A surface made largely of β-strands poses an awkward chemical problem. Its polar groups are already well served by water, and its greasy side chains sit among charged ones, so a binder must replace the water it displaces while fitting both kinds of neighbor. The target here, a CHRD domain-containing protein from Acetobacter, offers such a surface to an 80-residue minibinder. Every structure and every effect on binding below is a prediction model's presumably reasonable guess, and none is measured.

Target sequence: MRSYYSSFLKTVLTAACITALATSAHAERSEHYSGTFAPERNAPTKASGKVDTLFYPAAHVLRYTASWKDLSGPMKVAHFHGPAAENKKAVPFATVHQTTPTSMSGSLLLTPQQEEMLRNGKVYLNLQTPAYPNGEVKAQLTQ

Starting binder: QIGYPEALDGAPAVKRRLDKDTLTVWLFPADDDPEDPDVATVVTVPKSAVKVEDRTRKNGRPYKAYTLTYKGKTYTAVSR

This is the structural model for those sequences.
């Protein structure tokens, strides 16, 4: 019988408990990029909404939330696009989906090129619907 | 080699830097109670502080789940 075995395991687990484990800690502040949904060209829609994003440069992570109302039908799919200035089009670089019928949230890992597009105001998010398969609304992301 | 974990909806992402004995982890603010929603907490912890679970998707593909408890909150991310 080896009671030190049990004591050793409890001691190791206690030493690894939540209050004692980090060897260093610091903060990373995000960069905020946001926009409002406006009609895409040739989409006479009353739809409205917004996009808010937090970009963490050292993590290379973009966290996003978006919400909308009054789309012509259920949102089918959404894409982040770039590089494009406002009123220009670009190819999609990320496909995203709603988390509720009227909203989405999630995270993306960005490439260095996509980070540069974002910082330069050259990224937009569009929402596609059955009536507008190339996009009903889009939001340009700016700081 | 550096890995980029896929973040789950509503879950914090974990970014690992491969070191011999430690990991650097980004803990993203939760939606429900961040003191500053713009700030991620970046911690360096021993590898033993991160629980790694092997899991299987419905289609049979393997993936890993990474779990860290920090200051009473549990953070989970999954790999692709």
């Amino acid at each position: 019988m080896r009671s030190y075995y049990s004591s050793f395991l409890k001691t190791v687990l206690t030493a690894a408990c939540i209050t004692a484990l980090a060897t260093s800690a610091h903060a990373e502040r995000s960069e905020h990029y946001s926009g409002t949904f406006a009609p895409e060209r040739n989409a006479p829609t009353k739809a409205s909404g917004k996009v808010d994003t937090l970009f963490y440069p050292a993590a290379h992570v973009l966290r996003y939330t978006a919400s909308w109302k009054d789309l012509s039908g259920p949102m089918k799919v959404a894409h982040f696009h770039g590089p494009a200035a406002e009123n220009k089009k670009a190819v999609p670089f990320a496909t995203v989906h709603q988390t509720t019928p009227t909203s989405m949230s999630g995270s993306l890992l960005l490439t260095p090129q996509q980070e540069e597009m974002l910082r330069n105001g050259k990224v937009y998010l569009n929402l596609q619907t059955p009536a507008y398969p190339n996009g009903e609304v889009k939001a340009q992301l700016t700081q | 080699q550096i890995g980029y974990p896929e973040a789950l909806d509503g879950a914090p992402a974990v970014k690992r830097r491969l070191d011999k004995d430690t990991l650097t982890v980004w803990l993203f603010p939760a939606d429900d109670d961040p003191e500053d929603p713009d700030v991620a907490t970046v911690v360096t912890v021993p590898k033993s502080a991160v629980k790694v679970e092997d899991r299987t998707r419905k289609n049979g593909r393997p993936y890993k789940a990474y779990t860290l408890t920090y200051k009473g909150k549990t953070y989970t991310a999954v790999s692709r």

At the start, the binder's fourth strand pairs with the target's backbone along T23 to E28, while the binder's W26 and F28 lie against the target's Y56 to R63 region. Each round mutates the template, meaning the best binder so far, and is judged against it.

What does Y70→L do in the binder's sixth strand? It brings a predicted loss. The tyrosine only grazes the target's A22 and A25, and the leucine grazes its I18 instead. The binder shifts and its Y4 leaves the target's L109, so the ring may help set the overall placement.

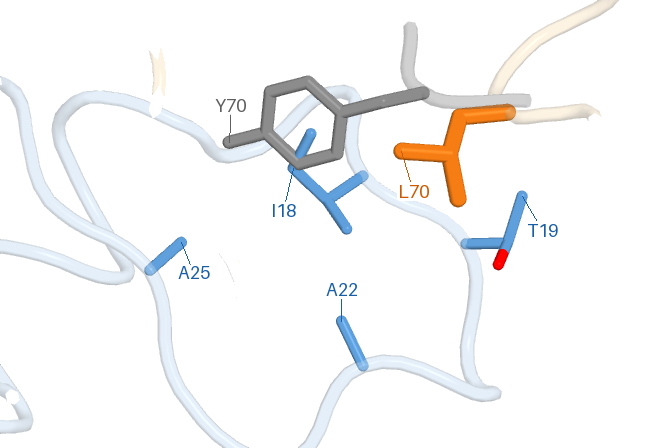
Y70→L near the target's I18, T19, A22 and A25, with the old side chain gray, the new one orange and target residues blue. Only one of the repeated predictions is pictured each time, with dashes for its possible hydrogen bonds; a bond that most other predictions lack is treated as absent in the text.

How do the loop mutations D36→H and D38→E fare with A40→P in the fourth strand? The predicted loss is large, and the binder can no longer be placed reliably. In the template, D36 forms a salt bridge with the target's R29, while D38 and A40 make backbone hydrogen bonds with its S30 and E28. Proline has no amide hydrogen for strand pairing and histidine lacks the negative charge, though neither can be singled out.

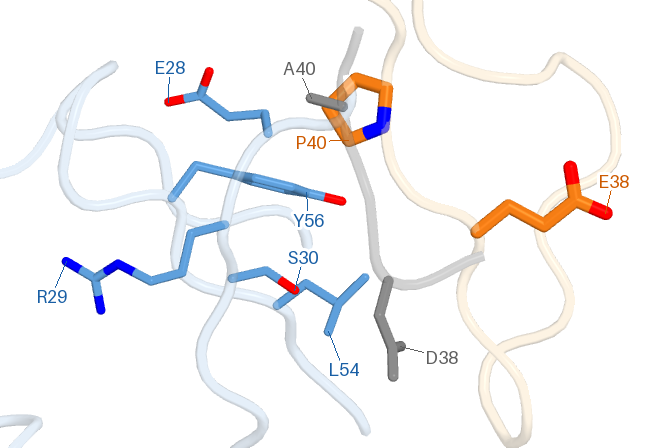
D38→E and A40→P beside the target's E28, R29, S30, L54 and Y56.

What follows from F28→L, in a binder loop? A loss is predicted, with an uncertain pose. The phenylalanine rests against the target's Y56, V61 and R63. Leucine is also hydrophobic, but probably covers this patch less well than a flat ring.

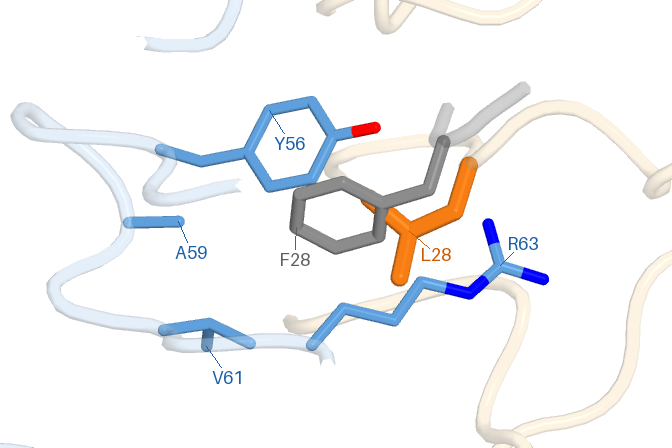
F28→L with the target's Y56, A59, V61 and R63.

How does the third strand respond to W26→Y? This is a predicted loss, and no dependable pose emerges. Tryptophan hydrogen-bonds to the target's E28 while covering its A58 and A59. Tyrosine can donate a hydrogen bond too, but its smaller ring and differently placed donor may not manage both jobs.

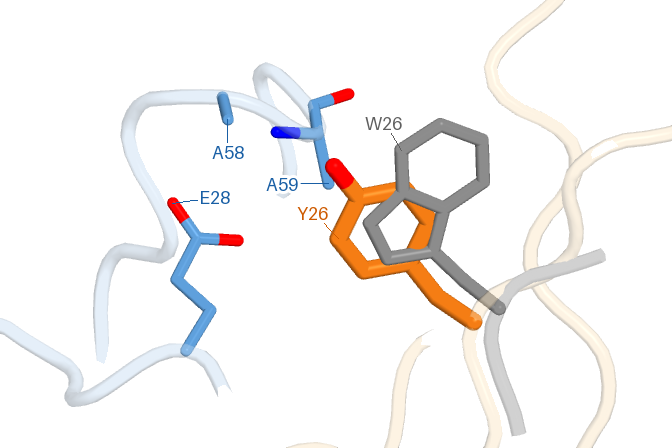
W26→Y next to the target's E28, A58 and A59.

What comes of combining D9→Y, T69→M and K71→Y? Together they give a predicted loss and leave the placement in doubt. None of the original residues, in two loops and the sixth strand, touches the target consistently, so the contacts do not explain it.

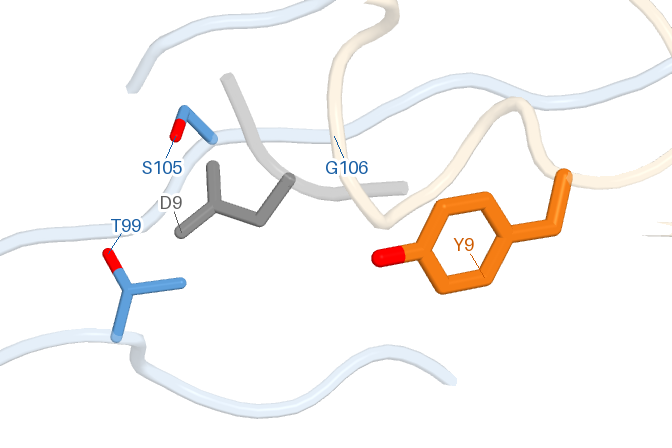
D9→Y, overlaid on the template's pose, near the target's T99, S105 and G106.

And if W26→Y comes with P5→F in a loop and K15→A in the second strand? The model predicts a large loss and cannot settle on a pose. P5 and K15 have no lasting target contact, whereas W26 meets the target's E28, A58 and A59. Since W26→Y alone costs less, one or both companions seem to add to the damage.

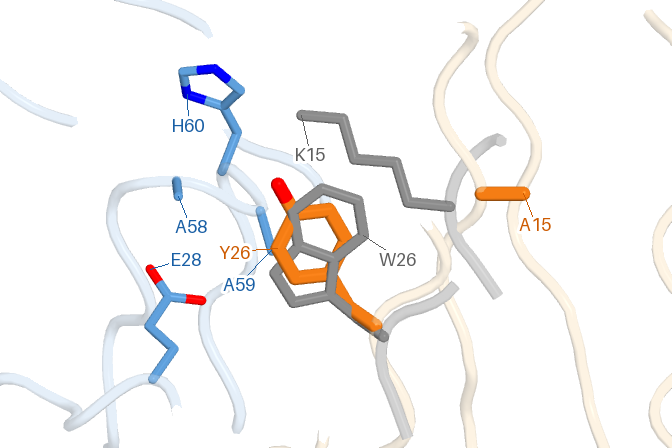
W26→Y and K15→A, shown with the target's E28, A58, A59 and H60.

Where does F28→V lead? It leads to a large predicted loss, with no trustworthy placement. Valine is shorter than leucine and presumably leaves still more of the target's Y56, V61 and R63 uncovered. The order of phenylalanine, leucine and valine suggests that size matters here.

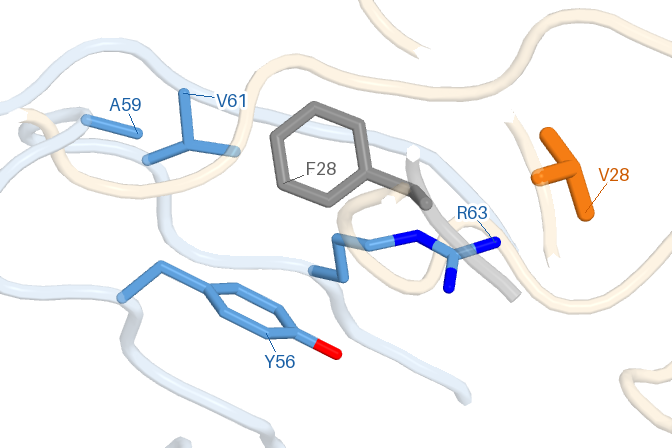
F28→V, overlaid on the template's pose, with the target's Y56, A59, V61 and R63.

What is the effect of D36→Y together with V43→Y and T44→S in the fourth strand? The result is a predicted loss, and the pose is unresolved. Tyrosine cannot keep the salt bridge to the target's R29, and may crowd its A25, where V43 sits. Serine retains a hydroxyl but favors strands less than T44, which hydrogen-bonds to the target's T23 and S24. Any of these could contribute.

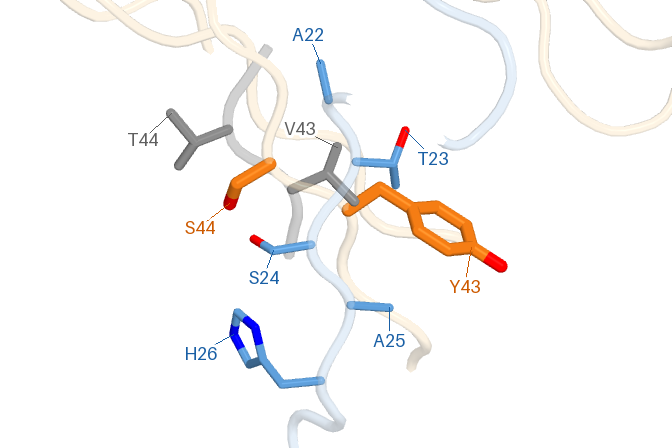
T44→S and V43→Y along the target's A22 to H26.

What about T41→S, in the same strand? The prediction is a loss. Both residues merely brush the target's H26, so contacts offer no explanation. Losing threonine's β-branch may make the strand less stable.

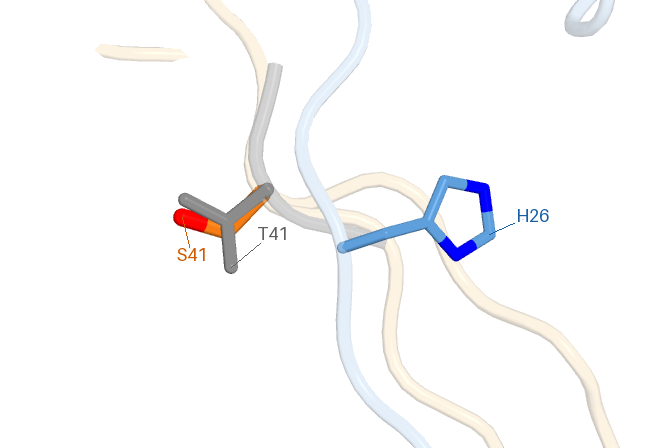
T41→S beside the target's H26.

How do L8→F and D31→R, both in loops, work out with V43→L? They yield a predicted gain, and this variant becomes the template. Where aspartate scarcely reaches the target's R63, arginine lies against its R63, S105 and G106, and hydrogen-bonds to its S107 and the backbone of Y64 and G106. These bonds may offset the like charge of the two arginines. The binder's L43 extends from the target's A25 to T23, its F8 has no stable contact, and its D36 loses the salt bridge. The credit cannot be divided among the mutations.

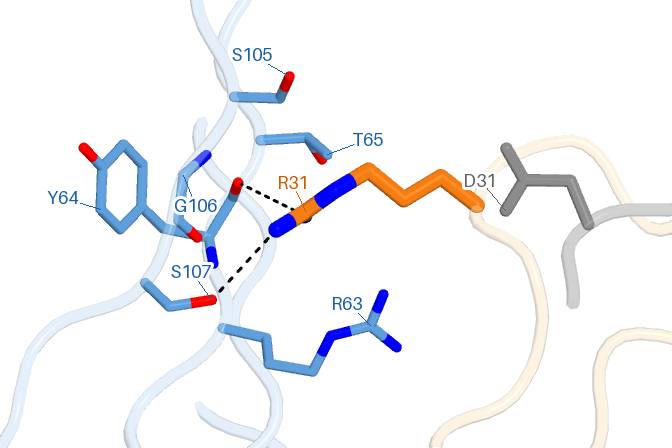
D31→R, with the old binder overlaid on the new pose, among the target's R63 to T65 and S105 to G106 and S107.

What does F28→L do on this template? It registers as a predicted loss. This time a pose is available: leucine keeps the target's Y56 and R63 but misses V61, supporting the idea that the ring's breadth counts.

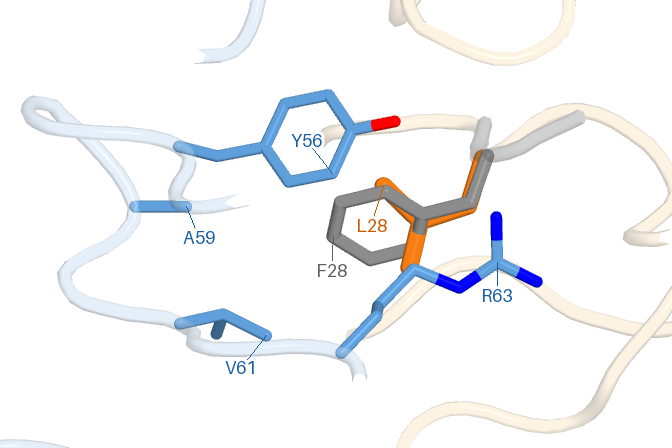
F28→L facing the target's Y56, A59, V61 and R63.

What happens with Y4→H in the first strand, plus K20→E and D38→K in loops? Predicted binding is essentially unchanged, so the template stays. Histidine gives up the target's L109 and just skims its S107, while position 20 remains out of contact. K38 keeps the backbone bonds to the target's S30 and adds contact with its L54, and the binder's T44 gains a bond to the target's T23. Backbone bonding plausibly tolerates the charge reversal, although opposing effects could be cancelling.

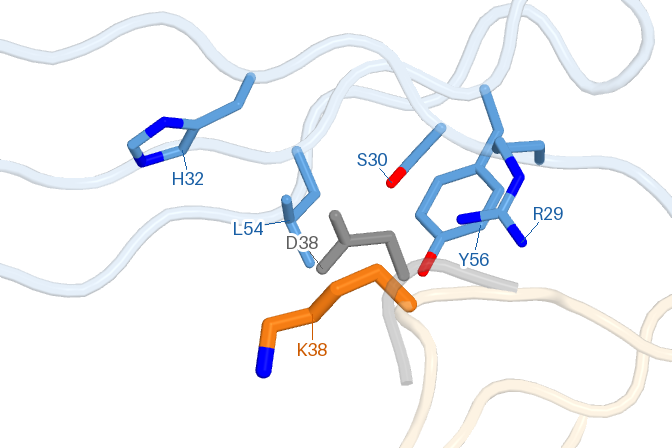
D38→K near the target's R29, S30, H32, L54 and Y56.

How does the binder take Y4→L, W26→M and V39→R, all in strands? A large loss is predicted, with no credible pose. Methionine cannot replace tryptophan's hydrogen bond to the target's E28, and leucine removes the ring beside its L109. V39 lies against the target's A27 and R29, where another arginine might be repelled. The individual costs are unknown.

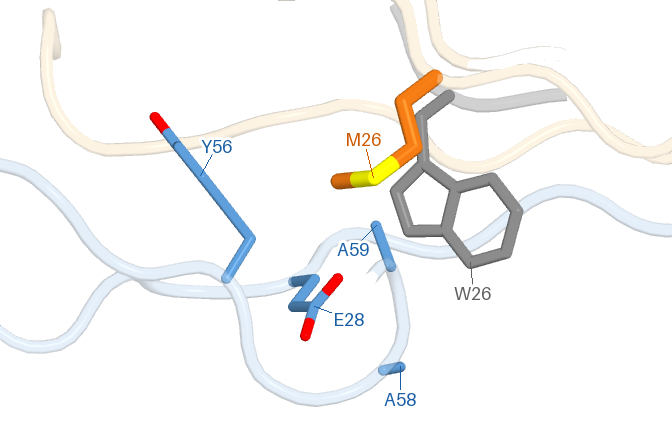
W26→M with the target's E28, Y56, A58 and A59.

What results from I2→S in the first strand, W26→F and R31→Y? The set amounts to a predicted loss. Serine drops a faint contact with the target's L109. Phenylalanine still covers the target's A58 and A59 but has no donor for E28, and tyrosine leans on its R63 and T65 without arginine's hydrogen bonds. The binder shifts and its D36 regains the salt bridge, which apparently does not make up the difference.

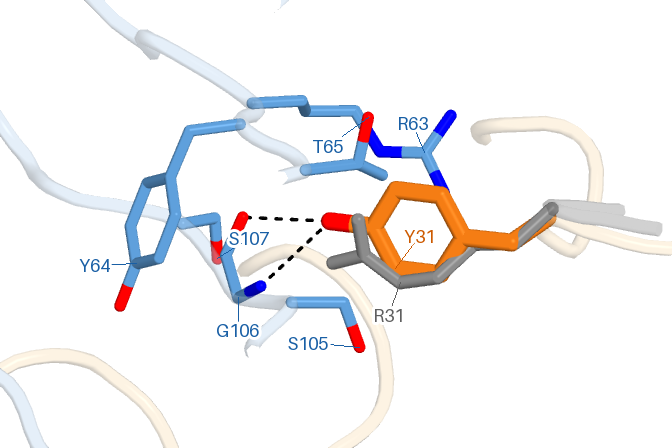
R31→Y beside the target's R63 to T65 and S105 to S107.

What does P12→F do in the second strand? It produces a predicted gain and is carried into the template. Neither residue holds a contact with the target, yet the pose moves and the binder's V39 leaves the target's R29. The contacts do not account for the gain, though replacing proline might let the strand form more regularly.

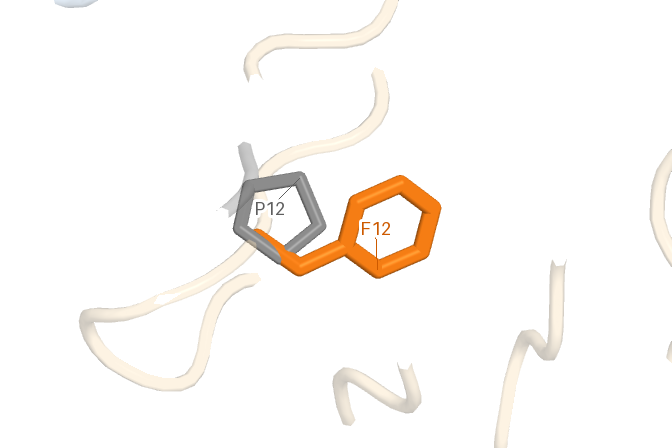
P12→F, with no target residue close enough to be drawn.

How much does the loop mutation A7→S matter? The predicted gain is large, and the template now includes it. Alanine has no consistent contact, but with serine a hydrogen bond involving backbone links this position to the target's S107. The binder's E6 also pairs backbone to backbone with that residue, and its F8 settles against the target's G106. A small polar side chain seems to help the whole loop dock.

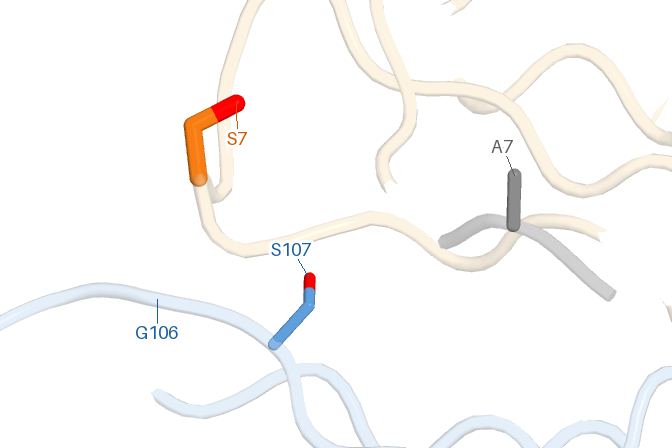
A7→S, with the old binder overlaid on the new pose, by the target's G106 and S107.

What about E6→L, next door? Here the predicted loss is large. Position 6 and the binder's S7 both lose their bonds to the target's S107. The binder's R31 also lets go of the target's S105, and its W26 stops nestling against the target's E28. Although glutamate bonds through its backbone, its side chain may favor the loop shape that allows this.

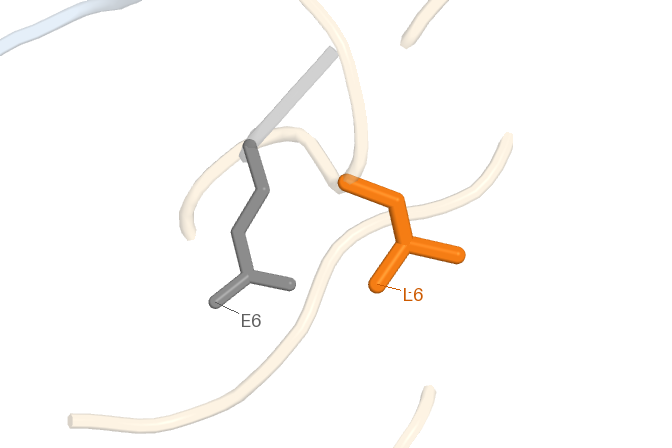
E6→L, with the old binder overlaid on the new pose and no target residue near enough to be drawn.

And F8→Y, in the same loop? The prediction stays about level, and the template keeps phenylalanine. Either ring lies across the target's R63, Y64, T65, S105 and G106, with the same backbone hydrogen bond to its R63. The extra hydroxyl appears to be tolerated without adding anything.

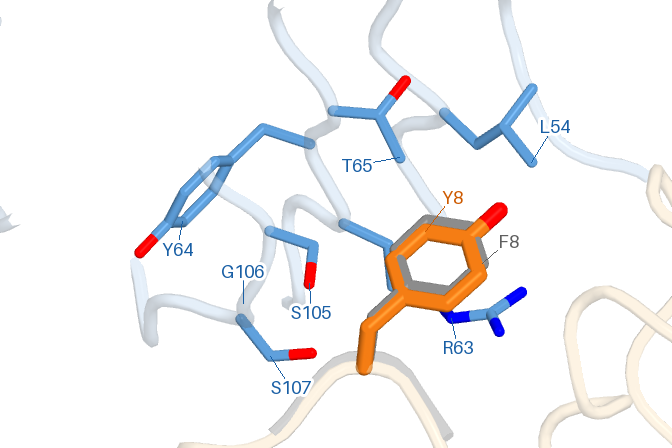
F8→Y among the target's L54, R63 to T65 and S105 to S107.

The best design overall carries A7→S, L8→F, P12→F, D31→R and V43→L. It shows a large predicted gain over the start, and its interface is modelled with confidence.

Final binder: QIGYPESFDGAFAVKRRLDKDTLTVWLFPARDDPEDPDVATVLTVPKSAVKVEDRTRKNGRPYKAYTLTYKGKTYTAVSR

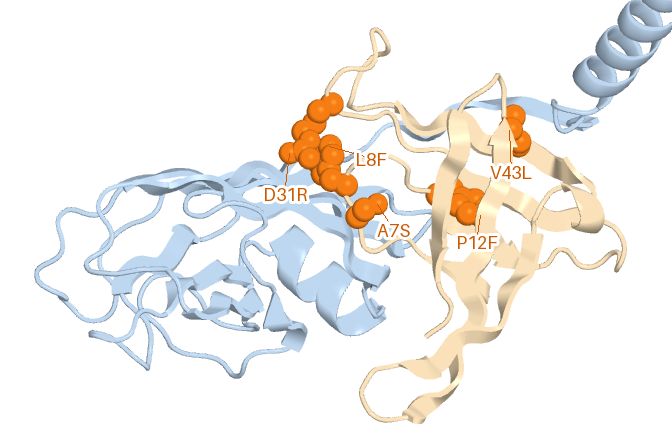
The final complex, with the target pale blue, the binder pale orange and side chains that differ from the start as orange spheres.

The predictions favor a binder that pairs with the target's backbone from T23 to S30, through binder positions 38, 40, 42 and 44. They favor keeping threonine at binder position 41, and proline within this pairing is best treated as a risk. Beside the strand, they favor tryptophan at 26, to donate to the target's E28 and cover its A58 and A59, and phenylalanine at 28, to span its Y56, V61 and R63.

The predictions also favor a binder loop of E6, S7 and an aromatic residue at 8, docked against the target's R63 to T65 and S105 to S107. The binder's R31 ends up bonded to the target's S105, and its D36 again meets the target's R29, though neither is tested alone. Away from the main contacts, phenylalanine is preferred to proline at binder position 12, and tyrosine to leucine at 70. The clearest things to avoid are smaller side chains at binder positions 26 and 28, and leucine at 6.